# A minibinder against ComFB, substitution by substitution

The surface that the binder covered was mostly helical, with a small hydrophobic patch flanked by charged side chains and an exposed tyrosine. It belonged to competence protein ComFB, from Gammaproteobacteria.

The target sequence was: MDSITNYYEKMVLDCIRRALAGTKAAHDDDYIADVACVALNRLPARYVRHIVDTRFFESESDYKTNAESVELAVNHALDYIKQRADESPDGTAHAKPGAGSK

The starting minibinder, 63 residues long, was: SNGVDWDALIEYLIDLILELNHMIFVRAKKKTKSKTIKEEIVALEAELAEAKGMLLYSYRNRQ

Co-folded model of the target and the binder:
């Protein structure tokens, strides 16, 4: 039985980790998951059954188009979550990287 | 038995294919592409083709 996989999920996670590289937020799984949810909700709901075939047949041109869309969605998500954290001075919003570091 | 963890290898190869595509993408975005950058892209495209071949082989052998 083939699983159903969101086409964008790995690309989004990779893009977030690259954007956060060298910061403590890169190791905050809850923050990364929050950003990923916002980003994925801005991308098409594209599900595939055969991710192996999808990766095998994806052209460089197709990858470029999808990667550009992912970068835009991730950048928006990072800004969105940062803005929400700044609007909650007591830290009640669960979005600010490092603010909940214990 | 060869004892190969095909699921782990498939996961690794999917990640590698995404990384190689990203490396090509970043280099292809440069407004001016030197001879060196063009040569790097060609080498990365060869690595990508090899990784895709290994992915297909690994997927077939999982079954």
């Amino acid at each position: 039985m083939d699983s159903i996989t969101n086409y964008y999920e790995k690309m989004v996670l990779d893009c977030i980790r690259r954007a956060l590289a060298g910061t403590k937020a890169a190791h905050d799984d809850d923050y990364i998951a929050d950003v990923a949810c916002v980003a994925l909700n801005r991308l098409p709901a594209r599900y595939v059954r055969h991710i192996v075939d999808t990766r095998f047949f994806e052209s460089e041109s197709d990858y470029k188009t999808n990667a550009e869309s992912v970068e835009l969605a991730v950048n928006h998500a990072l800004d969105y979550i940062k803005q929400r954290a700044d609007e909650s001075p007591d830290g009640t919003a669960h979005a600010k990287p490092g603010a909940g570091s214990k | 038995s060869n004892g190969v963890d095909w699921d782990a290898l498939i996961e690794y190869l999917i990640d590698l294919i995404l990384e190689l595509n990203h490396m090509i993408f970043v280099r292809a975005k440069k407004k001016t592409k030197s001879k060196t950058i063009k040569e790097e892209i060609v080498a990365l495209e060869a690595e990508l083709a090899e990784a895709k071949g290994m992915l297909l082989y690994s997927y077939r052998n999982r079954q």

Every structure and every effect on binding described here was computed, not measured.

The binder's first helix ran past target K10 and R18 toward Y63 and E71, while its second lay across target V52 and F56. Each step made one or two substitutions in the baseline, meaning the best design up to that point, and was judged against it.

## N21L and L56W

We began with N21L in the first helix and L56W in the second, which together gave a large predicted loss. Binder N21 had rested against target Y63, and binder L56 against target F56. The variant could not be placed reliably, and this step could not apportion the blame.

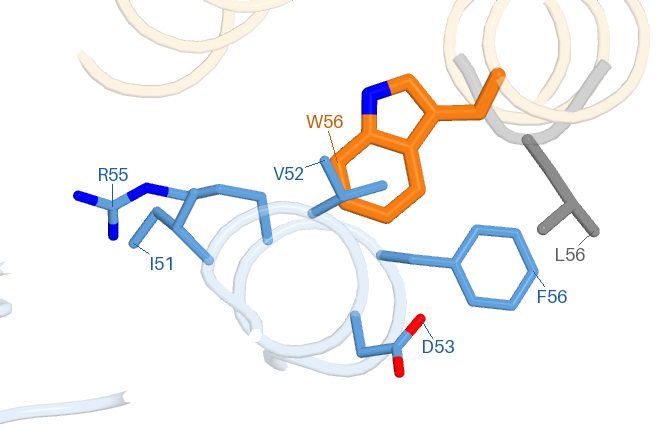
L56W is overlaid on the earlier pose near target V52 and F56, with the old side chain gray, the new one orange and target residues blue. The close-ups each come from a single predicted structure, whose polar contacts are dashed; some don't hold up in repeat predictions, and the text doesn't count them.

## N21M

On its own, N21M was predicted to be strongly deleterious. The asparagine's contact with target Y63 gave way to an uncertain complex. Perhaps this spot suited a short polar side chain better than a longer, greasy one.

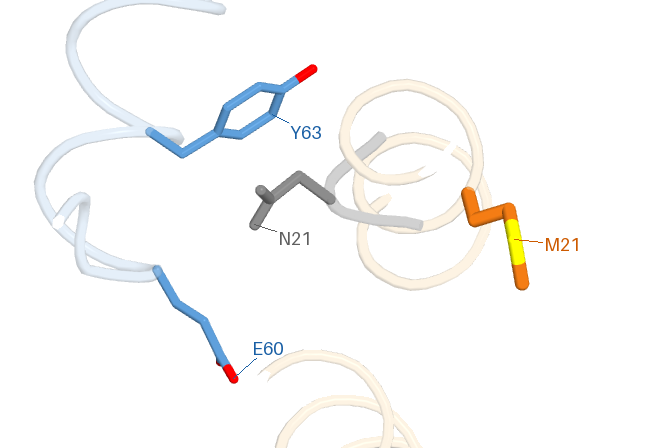
N21M is superimposed on the earlier pose beside target E60 and Y63.

## H22R

Next door, H22R underperformed in silico. The histidine had lain against target R18 and hydrogen-bonded to it. Arginine may have brought two positive charges together, though there was no dependable pose to confirm that.

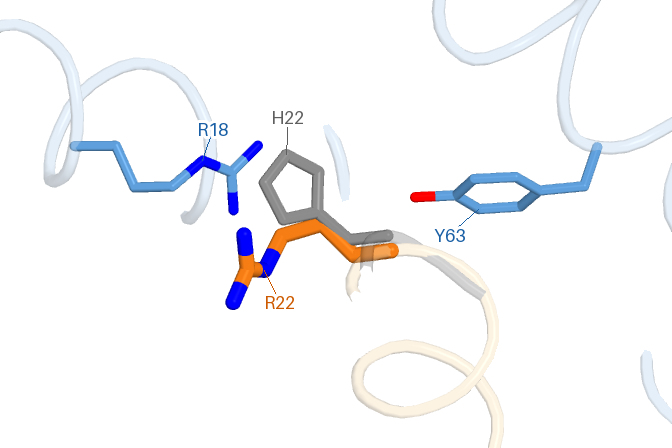
H22R is shown with target R18 and Y63.

## K52I

In the second helix, K52I was expected to reduce affinity sharply. Binder K52 had leaned on target F56 and hydrogen-bonded to the backbone of target F56 and E58. An isoleucine side chain cannot donate such bonds, which may be why the variant found no convincing position.

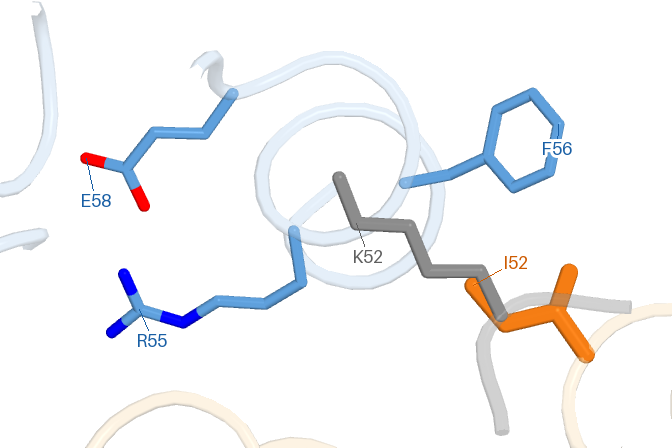
K52I is laid over the earlier pose near target R55, F56 and E58.

## E11Y

E11Y was predicted to be neutral. Neither glutamate nor tyrosine kept a lasting contact with the target from this first-helix position, and the starting design remained the baseline.

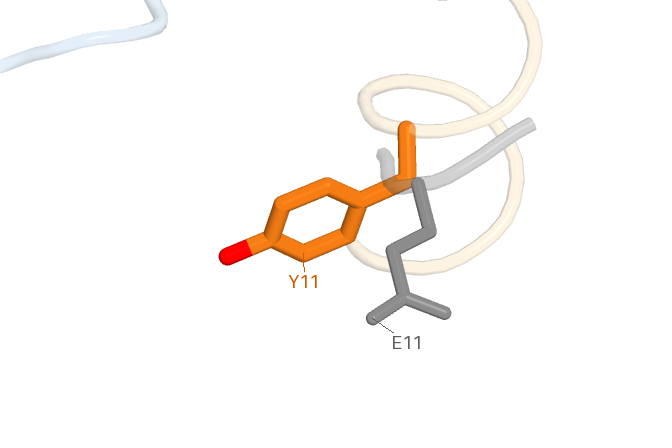
E11Y appears with no target residue near enough to draw.

## I14L

A turn further along, I14L outperformed the baseline in silico. Isoleucine had only grazed target K10, I51, V52 and R55, whereas leucine settled against I51, V52 and R55. The two side chains are the same size, so the gain probably came from shape, or from leucine's greater ease in a helix. L14 was carried forward.

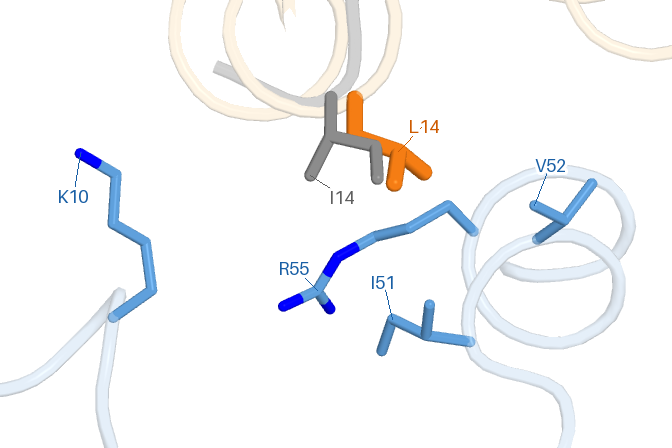
I14L is shown among target K10, I51, V52 and R55.

## F25K

F25K brought a large predicted loss. From the first helix, the ring had spread across target Y63, K64, A67, E68 and E71. Lysine still touched Y63, K64 and A67 and formed a salt bridge with E71, but binder K29 lost its own bridge to that glutamate. The design seemed to have given up broad aromatic packing merely to exchange one ion pair for another.

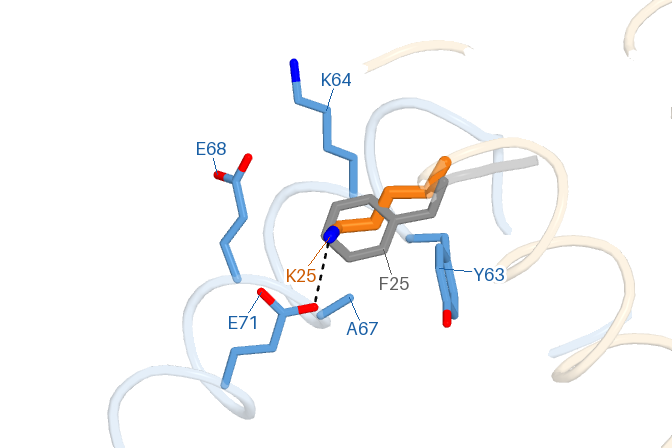
F25K faces target Y63, K64, A67, E68 and E71.

## H22Y

Back at binder position 22, H22Y made no appreciable computed difference and was not kept. Tyrosine preserved the packing against target R18 without the hydrogen bond. Taken with H22R, this suggested that an uncharged ring mattered more than the bond did.

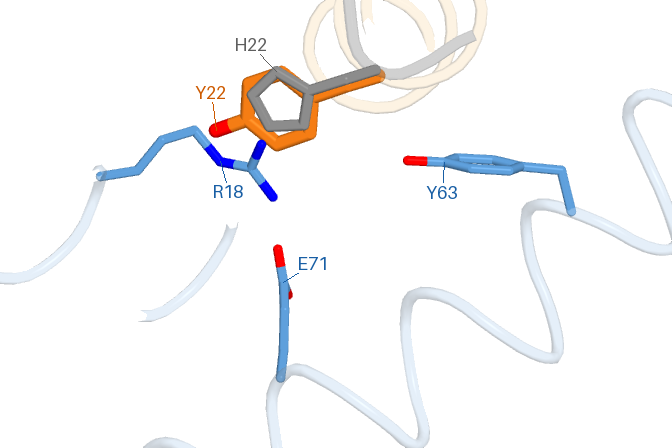
H22Y is drawn beside target R18, Y63 and E71.

## L18F and E45Q

Pairing L18F with E45Q was predicted to be highly deleterious. Binder L18, in the first helix, had nestled against target K10 and R55, and binder E45, in the second, had sat against the like-charged target E60. With no trustworthy arrangement for the variant, neither substitution could be singled out here.

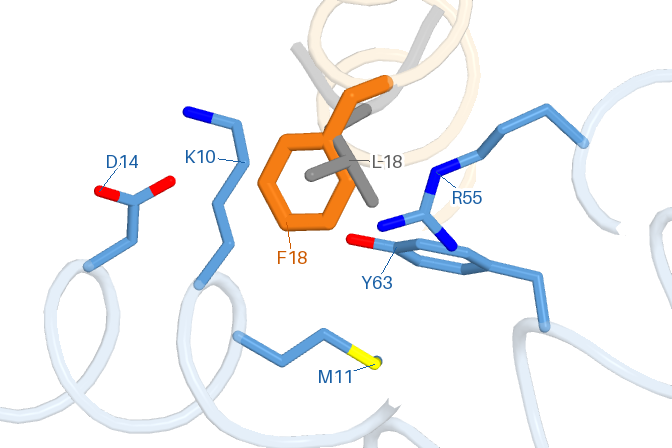
L18F is shown near target K10, M11, D14 and R55.

## Y59E

Near the end of the second helix, Y59E underperformed badly in silico. The tyrosine had covered target V52, and without it the binder's placement became uncertain. A charged carboxylate was presumably a poor partner for that nonpolar valine.

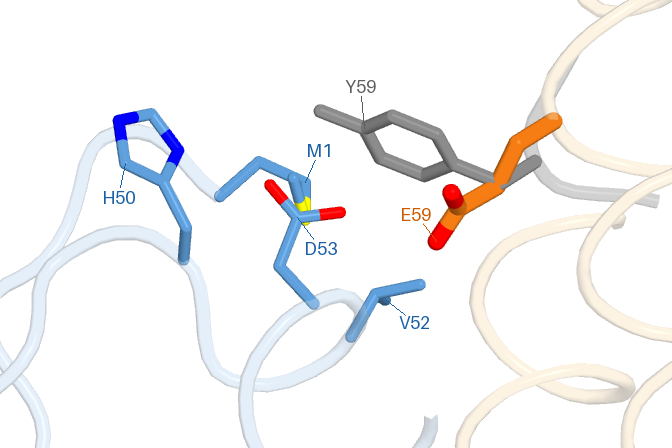
Y59E is overlaid on the earlier pose near target H50, V52 and D53.

## L14K

L14K was expected to weaken binding greatly. Binder L14 had fitted against target I51, V52 and R55, and the lysine variant gave no reliable complex. The likely trouble was a positive charge pressed into a hydrophobic patch beside an arginine.

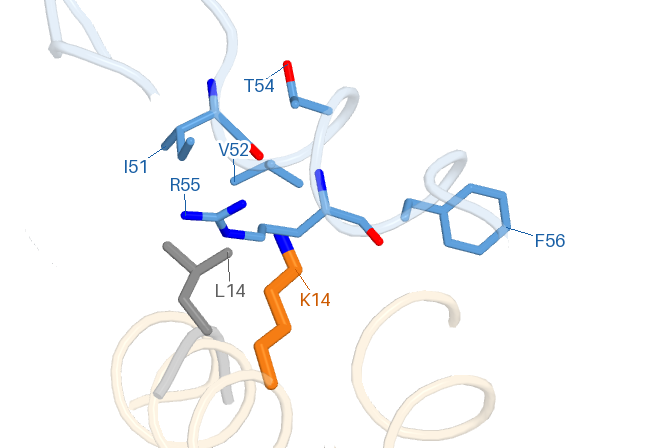
L14K is superimposed on the earlier pose by target I51, V52 and R55.

## L13Y and E45R

Together, L13Y and E45R were predicted to be beneficial. Binder position 13, in the first helix, had no persistent target contact before or after. At binder position 45, arginine replaced the like-charge encounter with target E60 by a salt bridge. That reversal offered a natural explanation, although neither substitution was tested alone. Both joined L14 in the baseline.

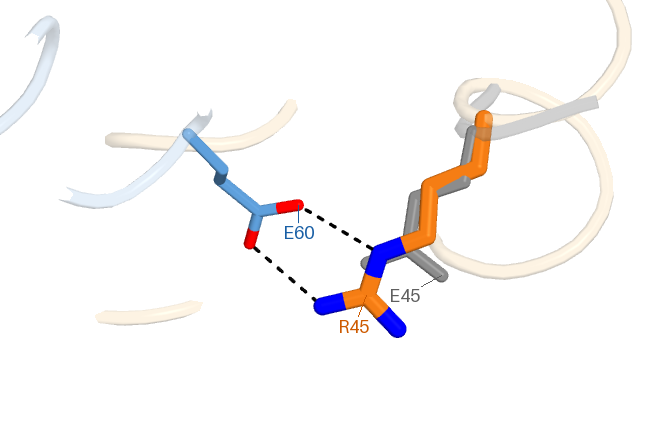
E45R is shown opposite target E60.

## L56F and R62K

The second-helix pair L56F and R62K left predicted binding about where it was, and neither was retained. The binder's new phenylalanine met target F56, as leucine had. Binder R62 had only brushed target M1, so the lysine's lack of a stable contact probably meant little.

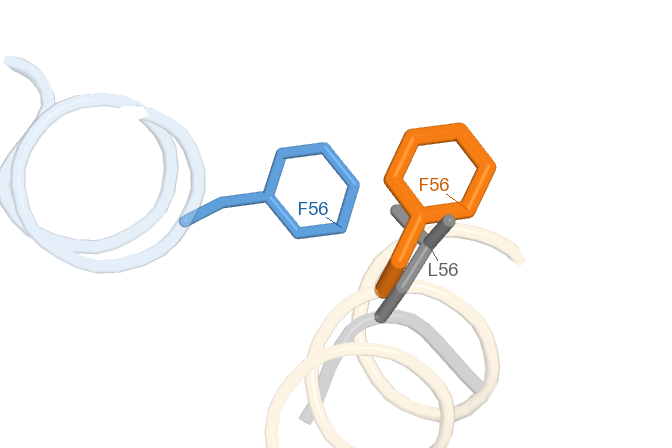
The binder's L56F substitution appears next to target F56.

## L18F

Tried alone, L18F produced a large predicted loss. Phenylalanine kept the contacts with target K10 and R55 and even reached M11, so the contacts did not explain the result. The ring may have been too bulky for the site. In any case, it did not need E45Q to do harm.

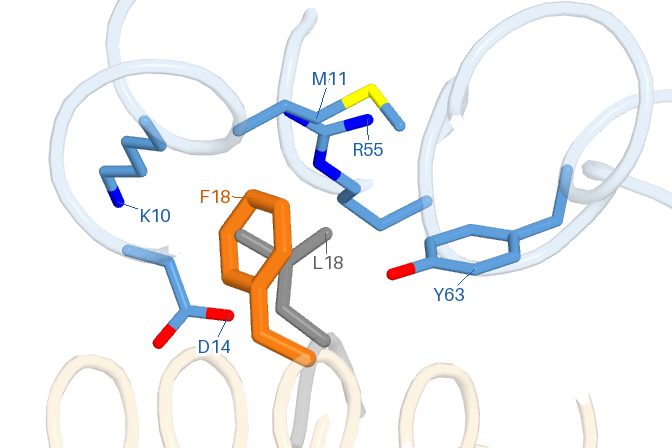
L18F is drawn among target K10, M11, D14, R55 and Y63.

## K52R

K52R was expected to reduce affinity. Like lysine, arginine touched target F56 and hydrogen-bonded to the backbone of target F56 and E58, leaving no obvious cause. Its broader charged group possibly fitted less comfortably than lysine's compact tip.

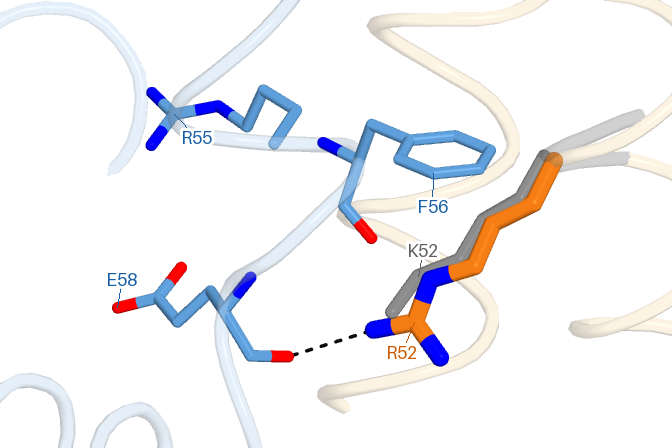
K52R is shown with target R55, F56 and E58.

## L56M

L56M gave a predicted gain and entered the baseline. Methionine lay against target F56, just as leucine and phenylalanine had, so the partner was unchanged. Its flexible, sulfur-containing chain may have followed the aromatic ring more closely than either could.

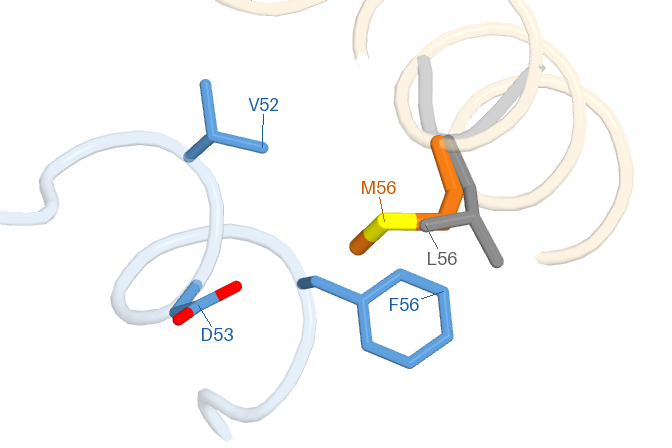
L56M is shown near target V52, D53 and F56.

## F25R and K52L

Combined, F25R and K52L fell far below the baseline in silico. They removed both the ring that had spanned the target helix from Y63 to E71 and the amine that had bonded to the target backbone. No credible pose emerged. Each position had been sensitive on its own, but their shares here could not be separated.

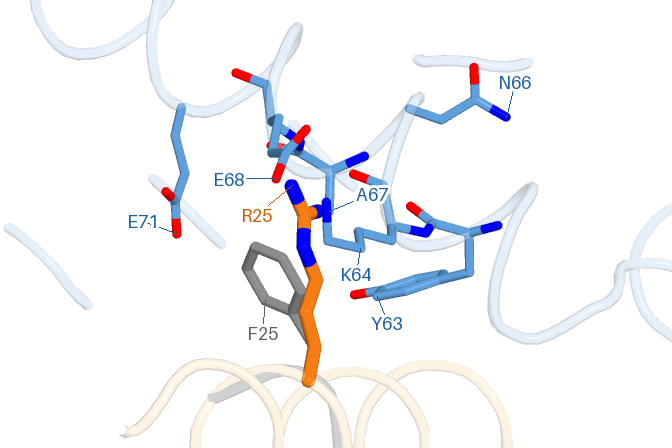
F25R is laid over the earlier pose near target Y63, K64, A67 and E71.

## The design with L13Y, I14L, E45R and L56M

The best design overall carried L13Y, I14L, E45R and L56M. It far outperformed the start in silico, and its interface was modelled with confidence.

Its sequence was: SNGVDWDALIEYYLDLILELNHMIFVRAKKKTKSKTIKEEIVALRAELAEAKGMLMYSYRNRQ

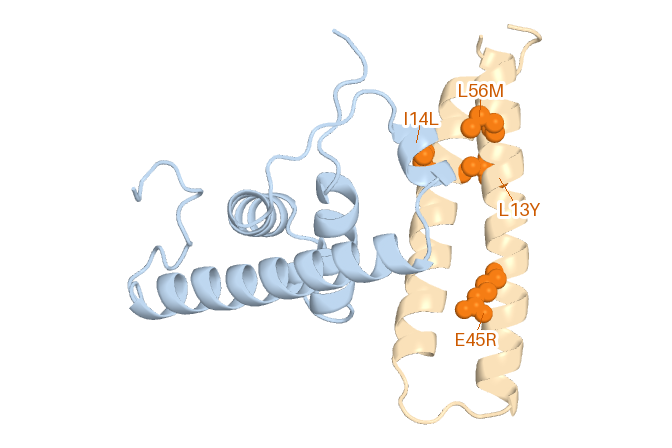
The whole complex shows the target in pale blue and the binder in pale orange, with the substituted side chains as orange spheres.

## What ComFB asked of a binder

Over the patch formed by target I51, V52 and F56, the predictions favored hydrophobic cover from binder L14, M56 and Y59, with the untested L55 alongside. They also favored leucine at binder position 18 against target K10 and R55, and phenylalanine at 25 across the helix bearing target Y63. Nearby, they preferred a small polar asparagine at binder position 21 and accepted histidine or tyrosine at 22.

Among the binder's charged residues, they favored K52 for reaching the target backbone and, as part of a paired substitution, R45 opposite target E60. Salt bridges from binder D15 to target K10 and from binder K29 to target E71 completed the modelled interface, along with binder I24 against target E60, though none of those binder positions was varied.

What they disfavored in the binder was charge at positions 14, 25 and 59, arginine at 22, methionine at 21, a bulky ring at 18, and every replacement tried for K52. Even substitutions within one chemical class moved the predictions in both directions, so side-chain shape deserved as much attention as charge.